The target is the excreted virulence factor EspC (type VII ESX diderm) from Amycolatopsis.

Target sequence: MISKHGLDVLLNDYRTAANLMDKAAATLEYASVSISSAGPEFTRISSKLINDVNDVCAAIGSAYNKLNEVTPDED

Starting minibinder: MALTPRLQELIDRAIKMFAEQPMPSQEELQALGEEMAESATPDQMEEVVRILDEELSEGVALFFLAVYKRHKIRKEFREDDD

Predicted structure:
Amino acid sequence: MISKHGLDVLLNDYRTAANLMDKAAATLEYASVSISSAGPEFTRISSKLINDVNDVCAAIGSAYNKLNEVTPDED
Amino acid sequence: MALTPRLQELIDRAIKMFAEQPMPSQEELQALGEEMAESATPDQMEEVVRILDEELSEGVALFFLAVYKRHKIRKEFREDDD
């Protein structure tokens, strides 16, 4: 039993979380340009981190889409 | 595989950016990467990444591949606040 306002707040919170993860991914991507200079293992580490963050962002997006299907109590 | 003139131009811009500056800004590289993502099919992007790895570095190639992949994710959710 969720109001329209409560649902809008949750949707905004999930969008905000996805945006924060996107910014984290962008930061890690930019760091990858120079991190290979620290040693060959850091290219692998960077690639894994970027993939993991993007997986989380996609999962938040999927949850957002499911939440967006909920019908609030405004009618 | 032969790339389109557009993708060749974008690769040349990347090479020029790194020739003109030790480290181009995040905003410049991100914008260029998004142009690549708008222009390249997955198969074309594999070739772009291979060329960038050879011409510049593995780190640069990783950056542009990651921007490409994230661009696909963001299109699904229509860019946050535009």
């Amino acid at each position: 039993m969720i109001s329209k306002h409560g649902l809008d707040v949750l949707l905004n919170d999930y969008r905000t979380a996805a945006n924060l993860m996107d910014k984290a991914a962008a930061t890690l991507e930019y760091a990858s340009v120079s991190i290979s200079s620290a040693g060959p293992e850091f290219t692998r580490i960077s690639s894994k981190l970027i993939n993991d963050v993007n997986d989380v962002c996609a999962a938040i997006g999927s949850a957002y889409n499911k939440l967006n299907e909920v019908t609030p109590d405004e009618d | 595989m032969a790339l389109t003139p557009r993708l060749q131009e974008l690769i040349d811009r990347a090479i020029k950016m790194f020739a003109e500056q030790p480290m181009p800004s995040q905003e410049e590289l991100q914008a260029l990467g998004e142009e690549m993502a708008e222009s390249a099919t997955p198969d074309q992007m594999e070739e772009v990444v291979r060329i960038l790895d050879e011409e510049l570095s593995e780190g640069v190639a990783l950056f542009f591949l990651a921007v490409y992949k994230r661009h696909k994710i963001r299109k699904e959710f229509r860019e946050d606040d535009d």

All structures and binding outcomes here were computed, not measured.

The first design combined R70S and R74Q and was computed to be unfavorable. On the binder's fourth helix, R70 had formed salt bridges with the target's D22 and E29, while R74 grazed D22. The new complex could not be placed reliably, plausibly because two positive charges facing an acidic patch had gone.

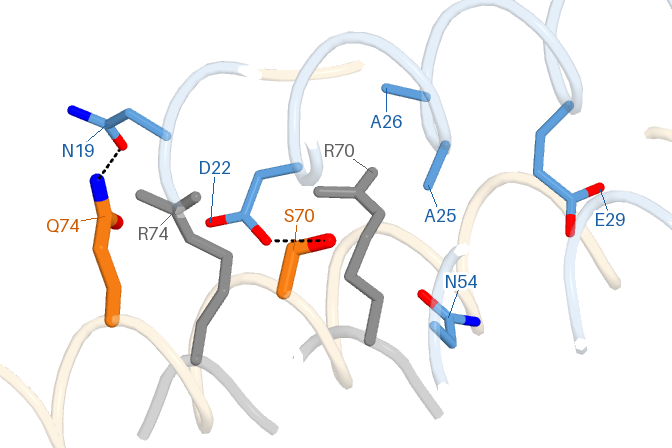
R70S and R74Q near target D22, E29 and N54, with old side chains gray, new ones orange and target residues blue. Each close-up shows one of several predicted models, with close polar atoms joined by dashes; the text counts only contacts that most of the models share.

S25V with G59F was also computed to be unfavorable. The binder's loop residue S25 had only brushed target Y30, but G59, on the fourth helix, made a backbone hydrogen bond to target S32. No dependable binding mode emerged. A phenyl ring may not fit where glycine approached so closely, though neither mutation was tested alone.

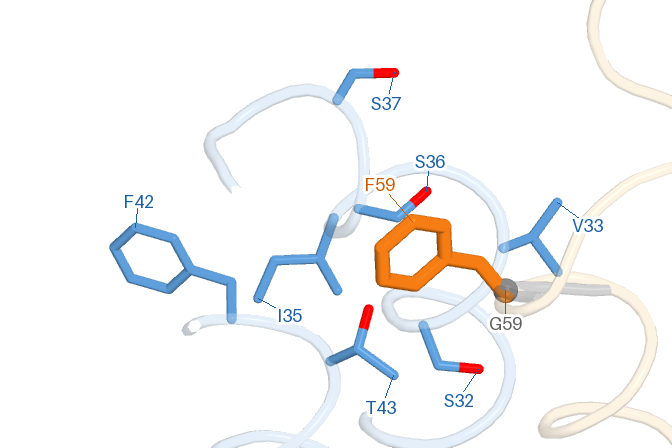
G59F, laid onto the earlier pose, near target S32, V33 and S36.

Pairing Q26D with F63R gave an unfavorable prediction. Q26, on the binder's second helix, had hydrogen-bonded to the backbone of target A26, and F63, on the fourth, lay against target E29, Y30 and V33. Shortening the first and charging the second probably spoiled this largely nonpolar patch, and the pose became uncertain.

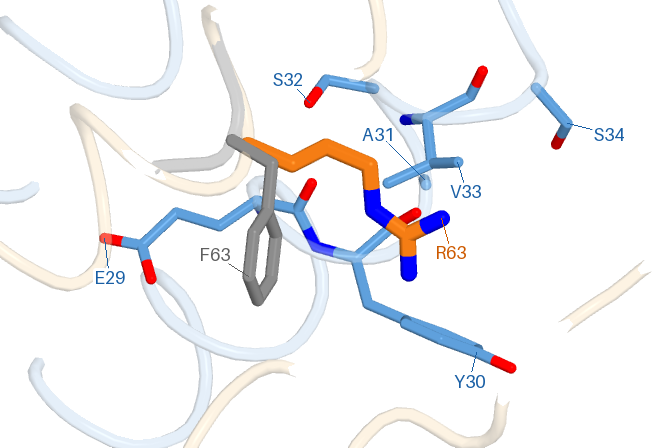
F63R, laid onto the earlier pose, near target E29, Y30 and V33.

L62I and I73L together were computed to be about neutral. Both exchanged one greasy isomer for another on the fourth helix. Position 62 kept target S32 and traded S47 for T43, while position 73 stayed on target N54. The starting design remained the running best.

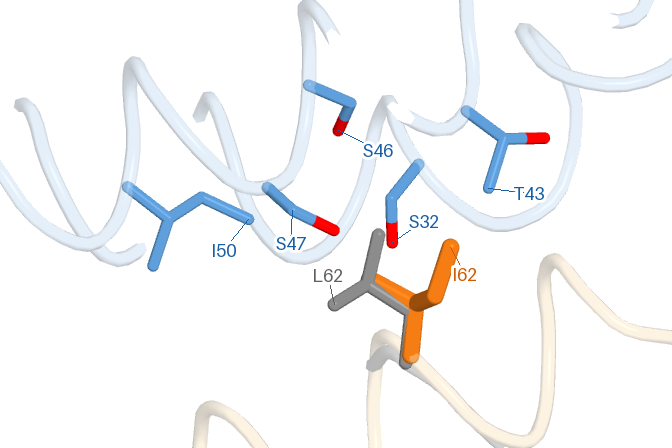
L62I near target S32, T43 and S47.

F77Y with D80I, in the binder's C-terminal tail, was computed to be favorable. F77 had rested on target G61; tyrosine kept that contact, reached A58 and hydrogen-bonded to its backbone. D80 had lacked a steady partner, whereas isoleucine settled against target R15, A18 and Y64. Either gain could have helped, and both mutations entered the running best.

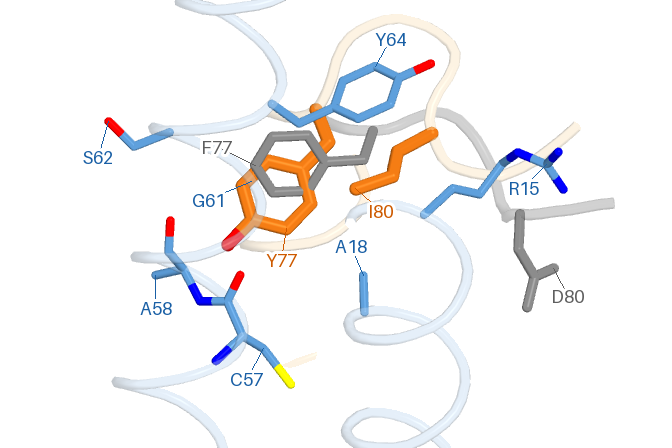
F77Y and D80I near target R15, A18, A58, G61 and Y64.

F63K alone came out strongly unfavorable in the calculation. The binder lost the ring that had covered target E29, Y30 and V33, and no trustworthy pose remained. Although E29 offered an opposite charge, a flexible lysine apparently could not replace that broad nonpolar surface.

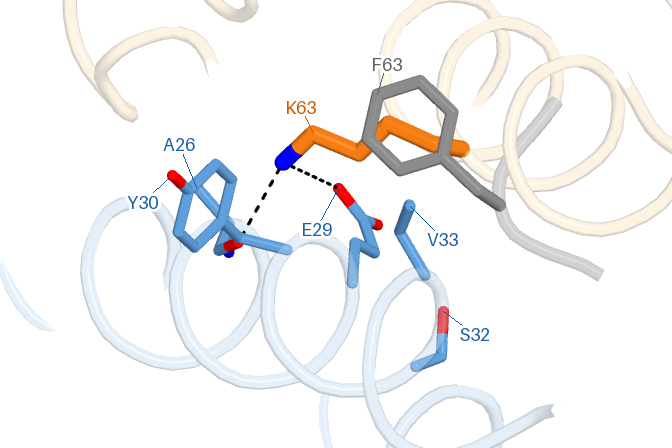
F63K near target E29, Y30 and V33.

A design carrying M23G, E58D and E79K was computed to make little difference and was not kept. Glycine gave up the binder loop's contacts with target Y30 and V33, while D58, on the fourth helix, added a hydrogen bond to target T43. Position 79 stayed peripheral. A loss and a gain may have canceled.

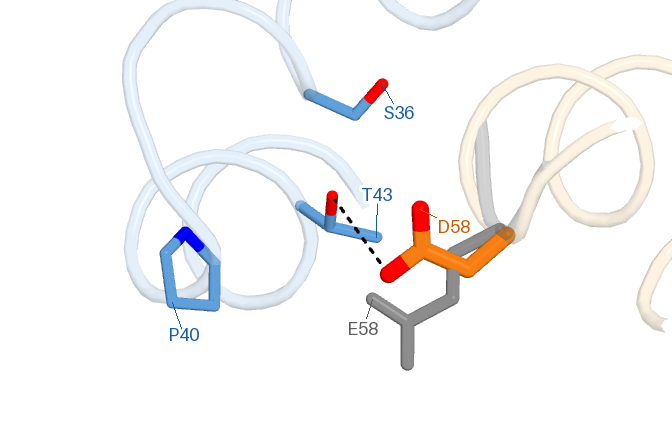
E58D near target S36, P40 and T43.

For F63Y, E76R and E79L, the predicted effect was again about neutral. Y63 preserved the contacts with target E29, Y30 and V33, suggesting that an aromatic ring was what mattered. R76 found no steady partner. L79 reached target A18, C57 and G61, but the binder's E58 and L62 lost contacts, and the running best stood.

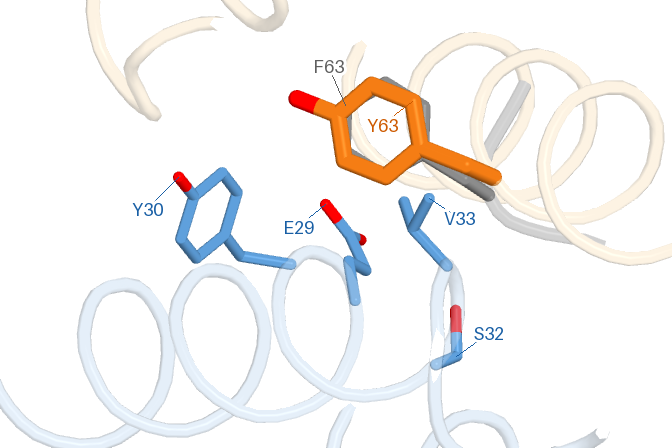
F63Y near target E29, Y30 and V33.

R70M was computed to be strongly unfavorable. Methionine is long, like arginine, but cannot form salt bridges with target D22 and E29, and the complex had no reliable pose. Together with the earlier serine variant, this pointed to a need for positive charge at binder position 70.

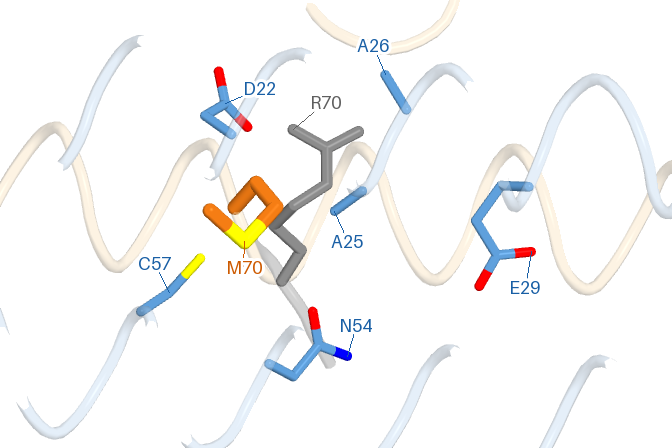
R70M near target D22, A26 and E29.

The combination of E58N, G59H and R78F drew a strongly unfavorable prediction. E58 had leaned on target T43 and G59 had bonded to target S32, while R78 had no regular contact. The binding mode became uncertain, as it had with phenylalanine at 59. Crowding there was a likely, though unisolated, cause.

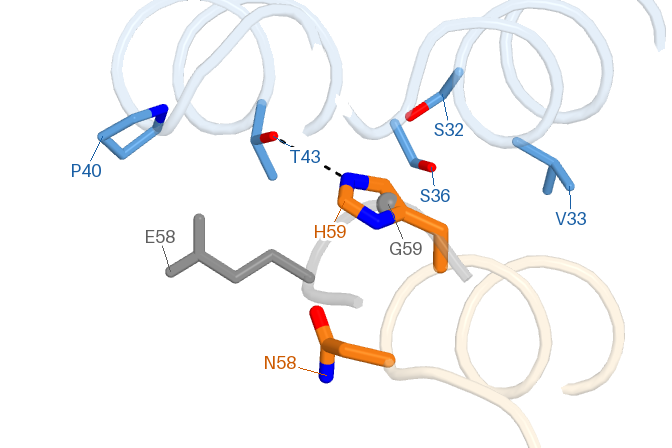
G59H and E58N near target S32, S36 and T43.

K69Y with R74Y was computed to be unfavorable. These fourth-helix residues had skimmed target N51 and D22, and the tyrosines merely skimmed N54 and D22. The binder's G59 gained a hydrogen bond to target S36, but R70 lost packing on D22, and I73 on N54 and A58. The rings seemed to unsettle their neighbors.

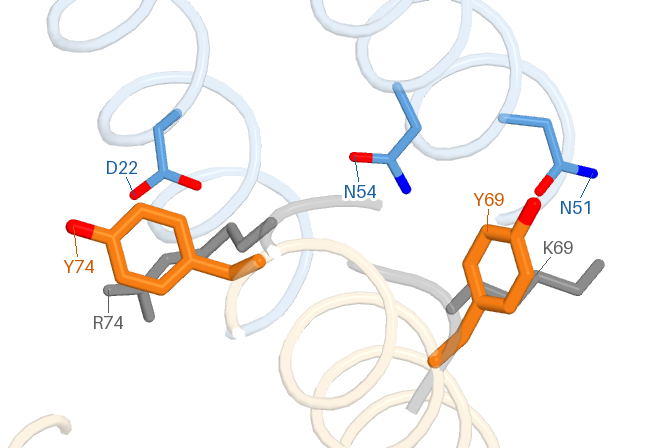
R74Y and K69Y near target D22, N51 and N54.

Introducing Y77F, E79K and I80A was likewise computed to be unfavorable. F77 still found target A18, G61 and Y64, but had no hydroxyl to bond to A58. Of isoleucine's three partners, the binder's smaller A80 kept only Y64, and K79 made no lasting contact. The tail had largely surrendered its earlier gains.

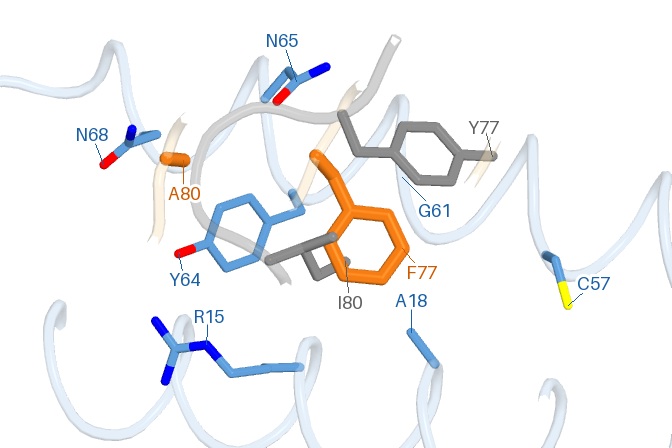
Y77F and I80A near target R15, A18, G61 and Y64.

The single mutation E79I was computed to be strongly favorable and joined the running best. Glutamate had hardly reached target Y64 and N68. Isoleucine nestled against target R15, A18 and Y64, with backbone hydrogen bonds to R15 and N19. The binder's I80 shifted to target D22 and C57, and K69 gained a hydrogen bond to target N51. Since leucine had brought no net gain in a mixed design, isoleucine's branching near the backbone may have helped position the tail.

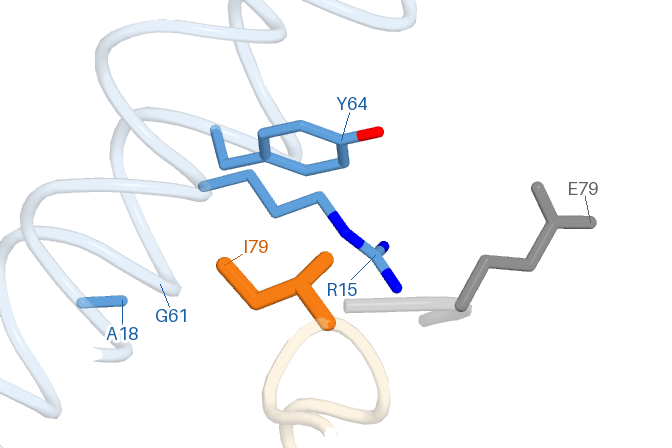
E79I, with the old binder laid onto the new pose, near target R15, A18 and Y64.

M23L with I80V was computed to be unfavorable. L23 held the same target residues, Y30 and V33, but the shorter V80 left target D22 and C57 and only grazed R15. The binder's I79 and K69 also lost hydrogen bonds to target N19 and N51, suggesting that valine supported the tail less well.

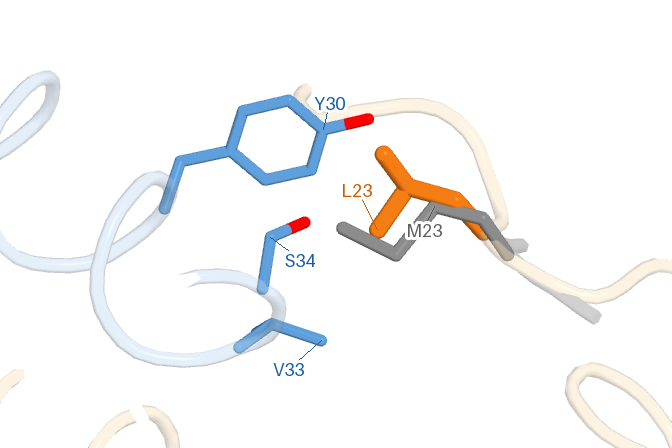
M23L near target Y30, V33 and S34.

With M23L, S25P and V49A, the computed effect was favorable, and all three were carried forward. L23 again covered target Y30 and V33, P25 only brushed Y30, and A49, on the third helix, had no steady target contact. These local contacts did not explain the gain. Elsewhere, the binder's Q30 hydrogen-bonded to target E29, and K69 met target N54 and formed a salt bridge with D55. Proline may have stiffened the loop.

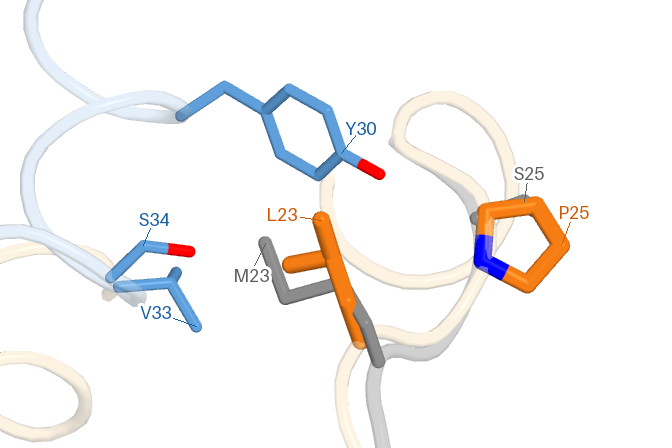
M23L and S25P near target Y30, V33 and S34.

Q30M, I73T and E76K together were computed to be strongly unfavorable. On the second helix, M30 could not keep the hydrogen bond to target E29. T73 retained target A58 but lost N54, and position 76 remained unengaged. The binder's V67, K69 and R70 each lost a contact, although A66 and R70 gained packing on target E29.

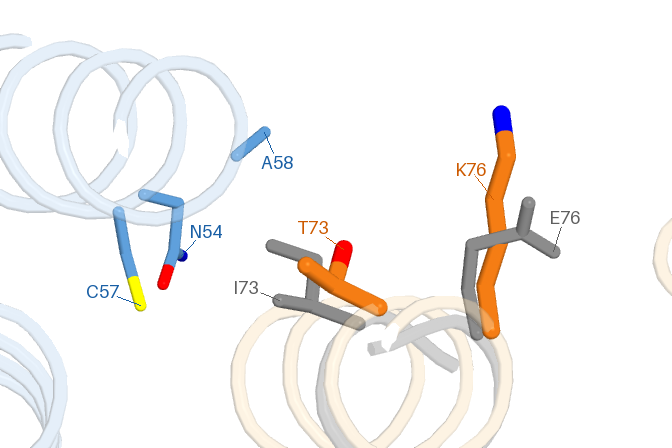
I73T and E76K near target N54, C57 and A58.

On its own, I73T was computed to be unfavorable. The smaller, polar threonine again touched target A58 without reaching N54, and the binder's Q30, K69 and R70 lost contacts. Isoleucine's nonpolar bulk probably helped seat the fourth helix.

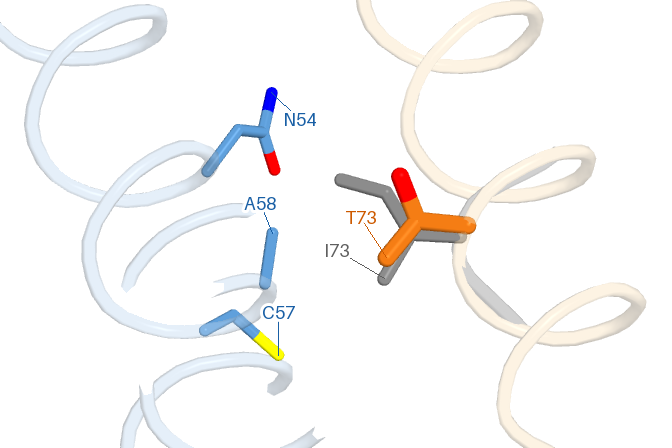
I73T near target N54, C57 and A58.

Combining M36I with I73T produced a strongly unfavorable prediction. T73 lost target N54 as before, and the binder's Q30, V67 and K69 shed contacts. Position 36, on the second helix, had no steady target contact in either form, so the extra penalty may have arisen within the binder's fold.

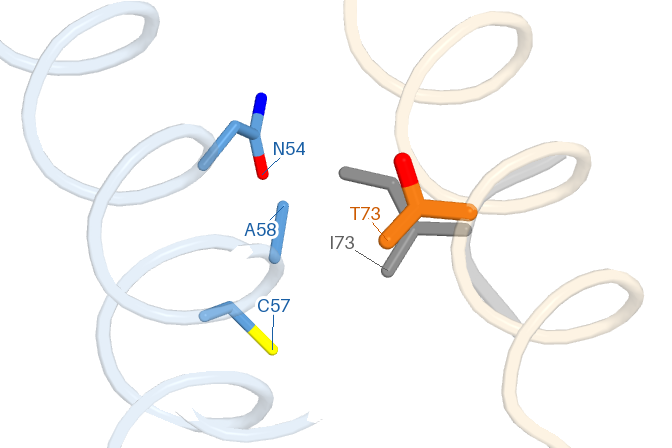
I73T near target N54, C57 and A58.

Q30M, V60I and A66G were computed to be roughly neutral and were not adopted. M30 lost the hydrogen bond to target E29, I60 stayed marginal, and G66 withdrew from target I50. The binder's V67 gained a backbone hydrogen bond to E29, while L62 traded several contacts for target T43. The Q30 bond thus appeared dispensable in this setting.

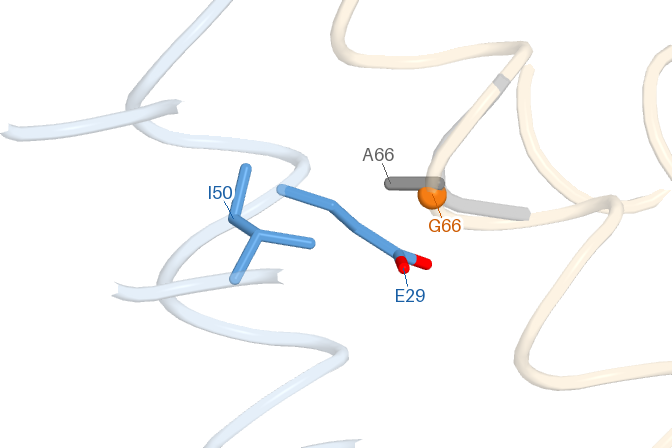
A66G near target E29 and I50.

The best design overall carried M23L, S25P, V49A, F77Y, E79I and D80I. It had a confidently modeled interface and was predicted to bind far better than the start.

Its sequence: MALTPRLQELIDRAIKMFAEQPLPPQEELQALGEEMAESATPDQMEEVARILDEELSEGVALFFLAVYKRHKIRKEYRIIDD

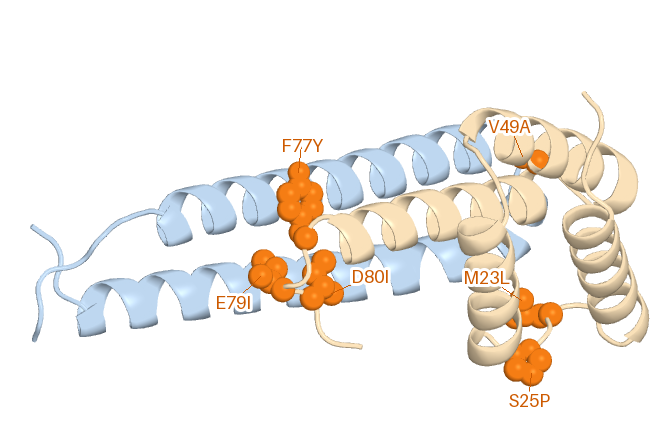
The final complex, with the target pale blue, the binder pale orange and side chains that differ from the start as orange spheres.

Against this target, the predictions favored a binder anchored by its fourth helix: an aromatic ring at 63 over target E29, Y30 and V33, arginine at 70 between target D22 and E29, and isoleucine or leucine at 73 against target N54. The tail did best with tyrosine at 77 near target A58 and G61, and isoleucines at 79 and 80, the former covering target R15, A18 and Y64. Positions 23, 62 and 66 appeared more tolerant.

The predictions argued against a positive charge at binder position 63, an uncharged residue at 70 and threonine at 73. With less certainty, because other mutations came along, they also disfavored replacing G59 with a bulky residue, putting tyrosines at 69 and 74, and shrinking I80.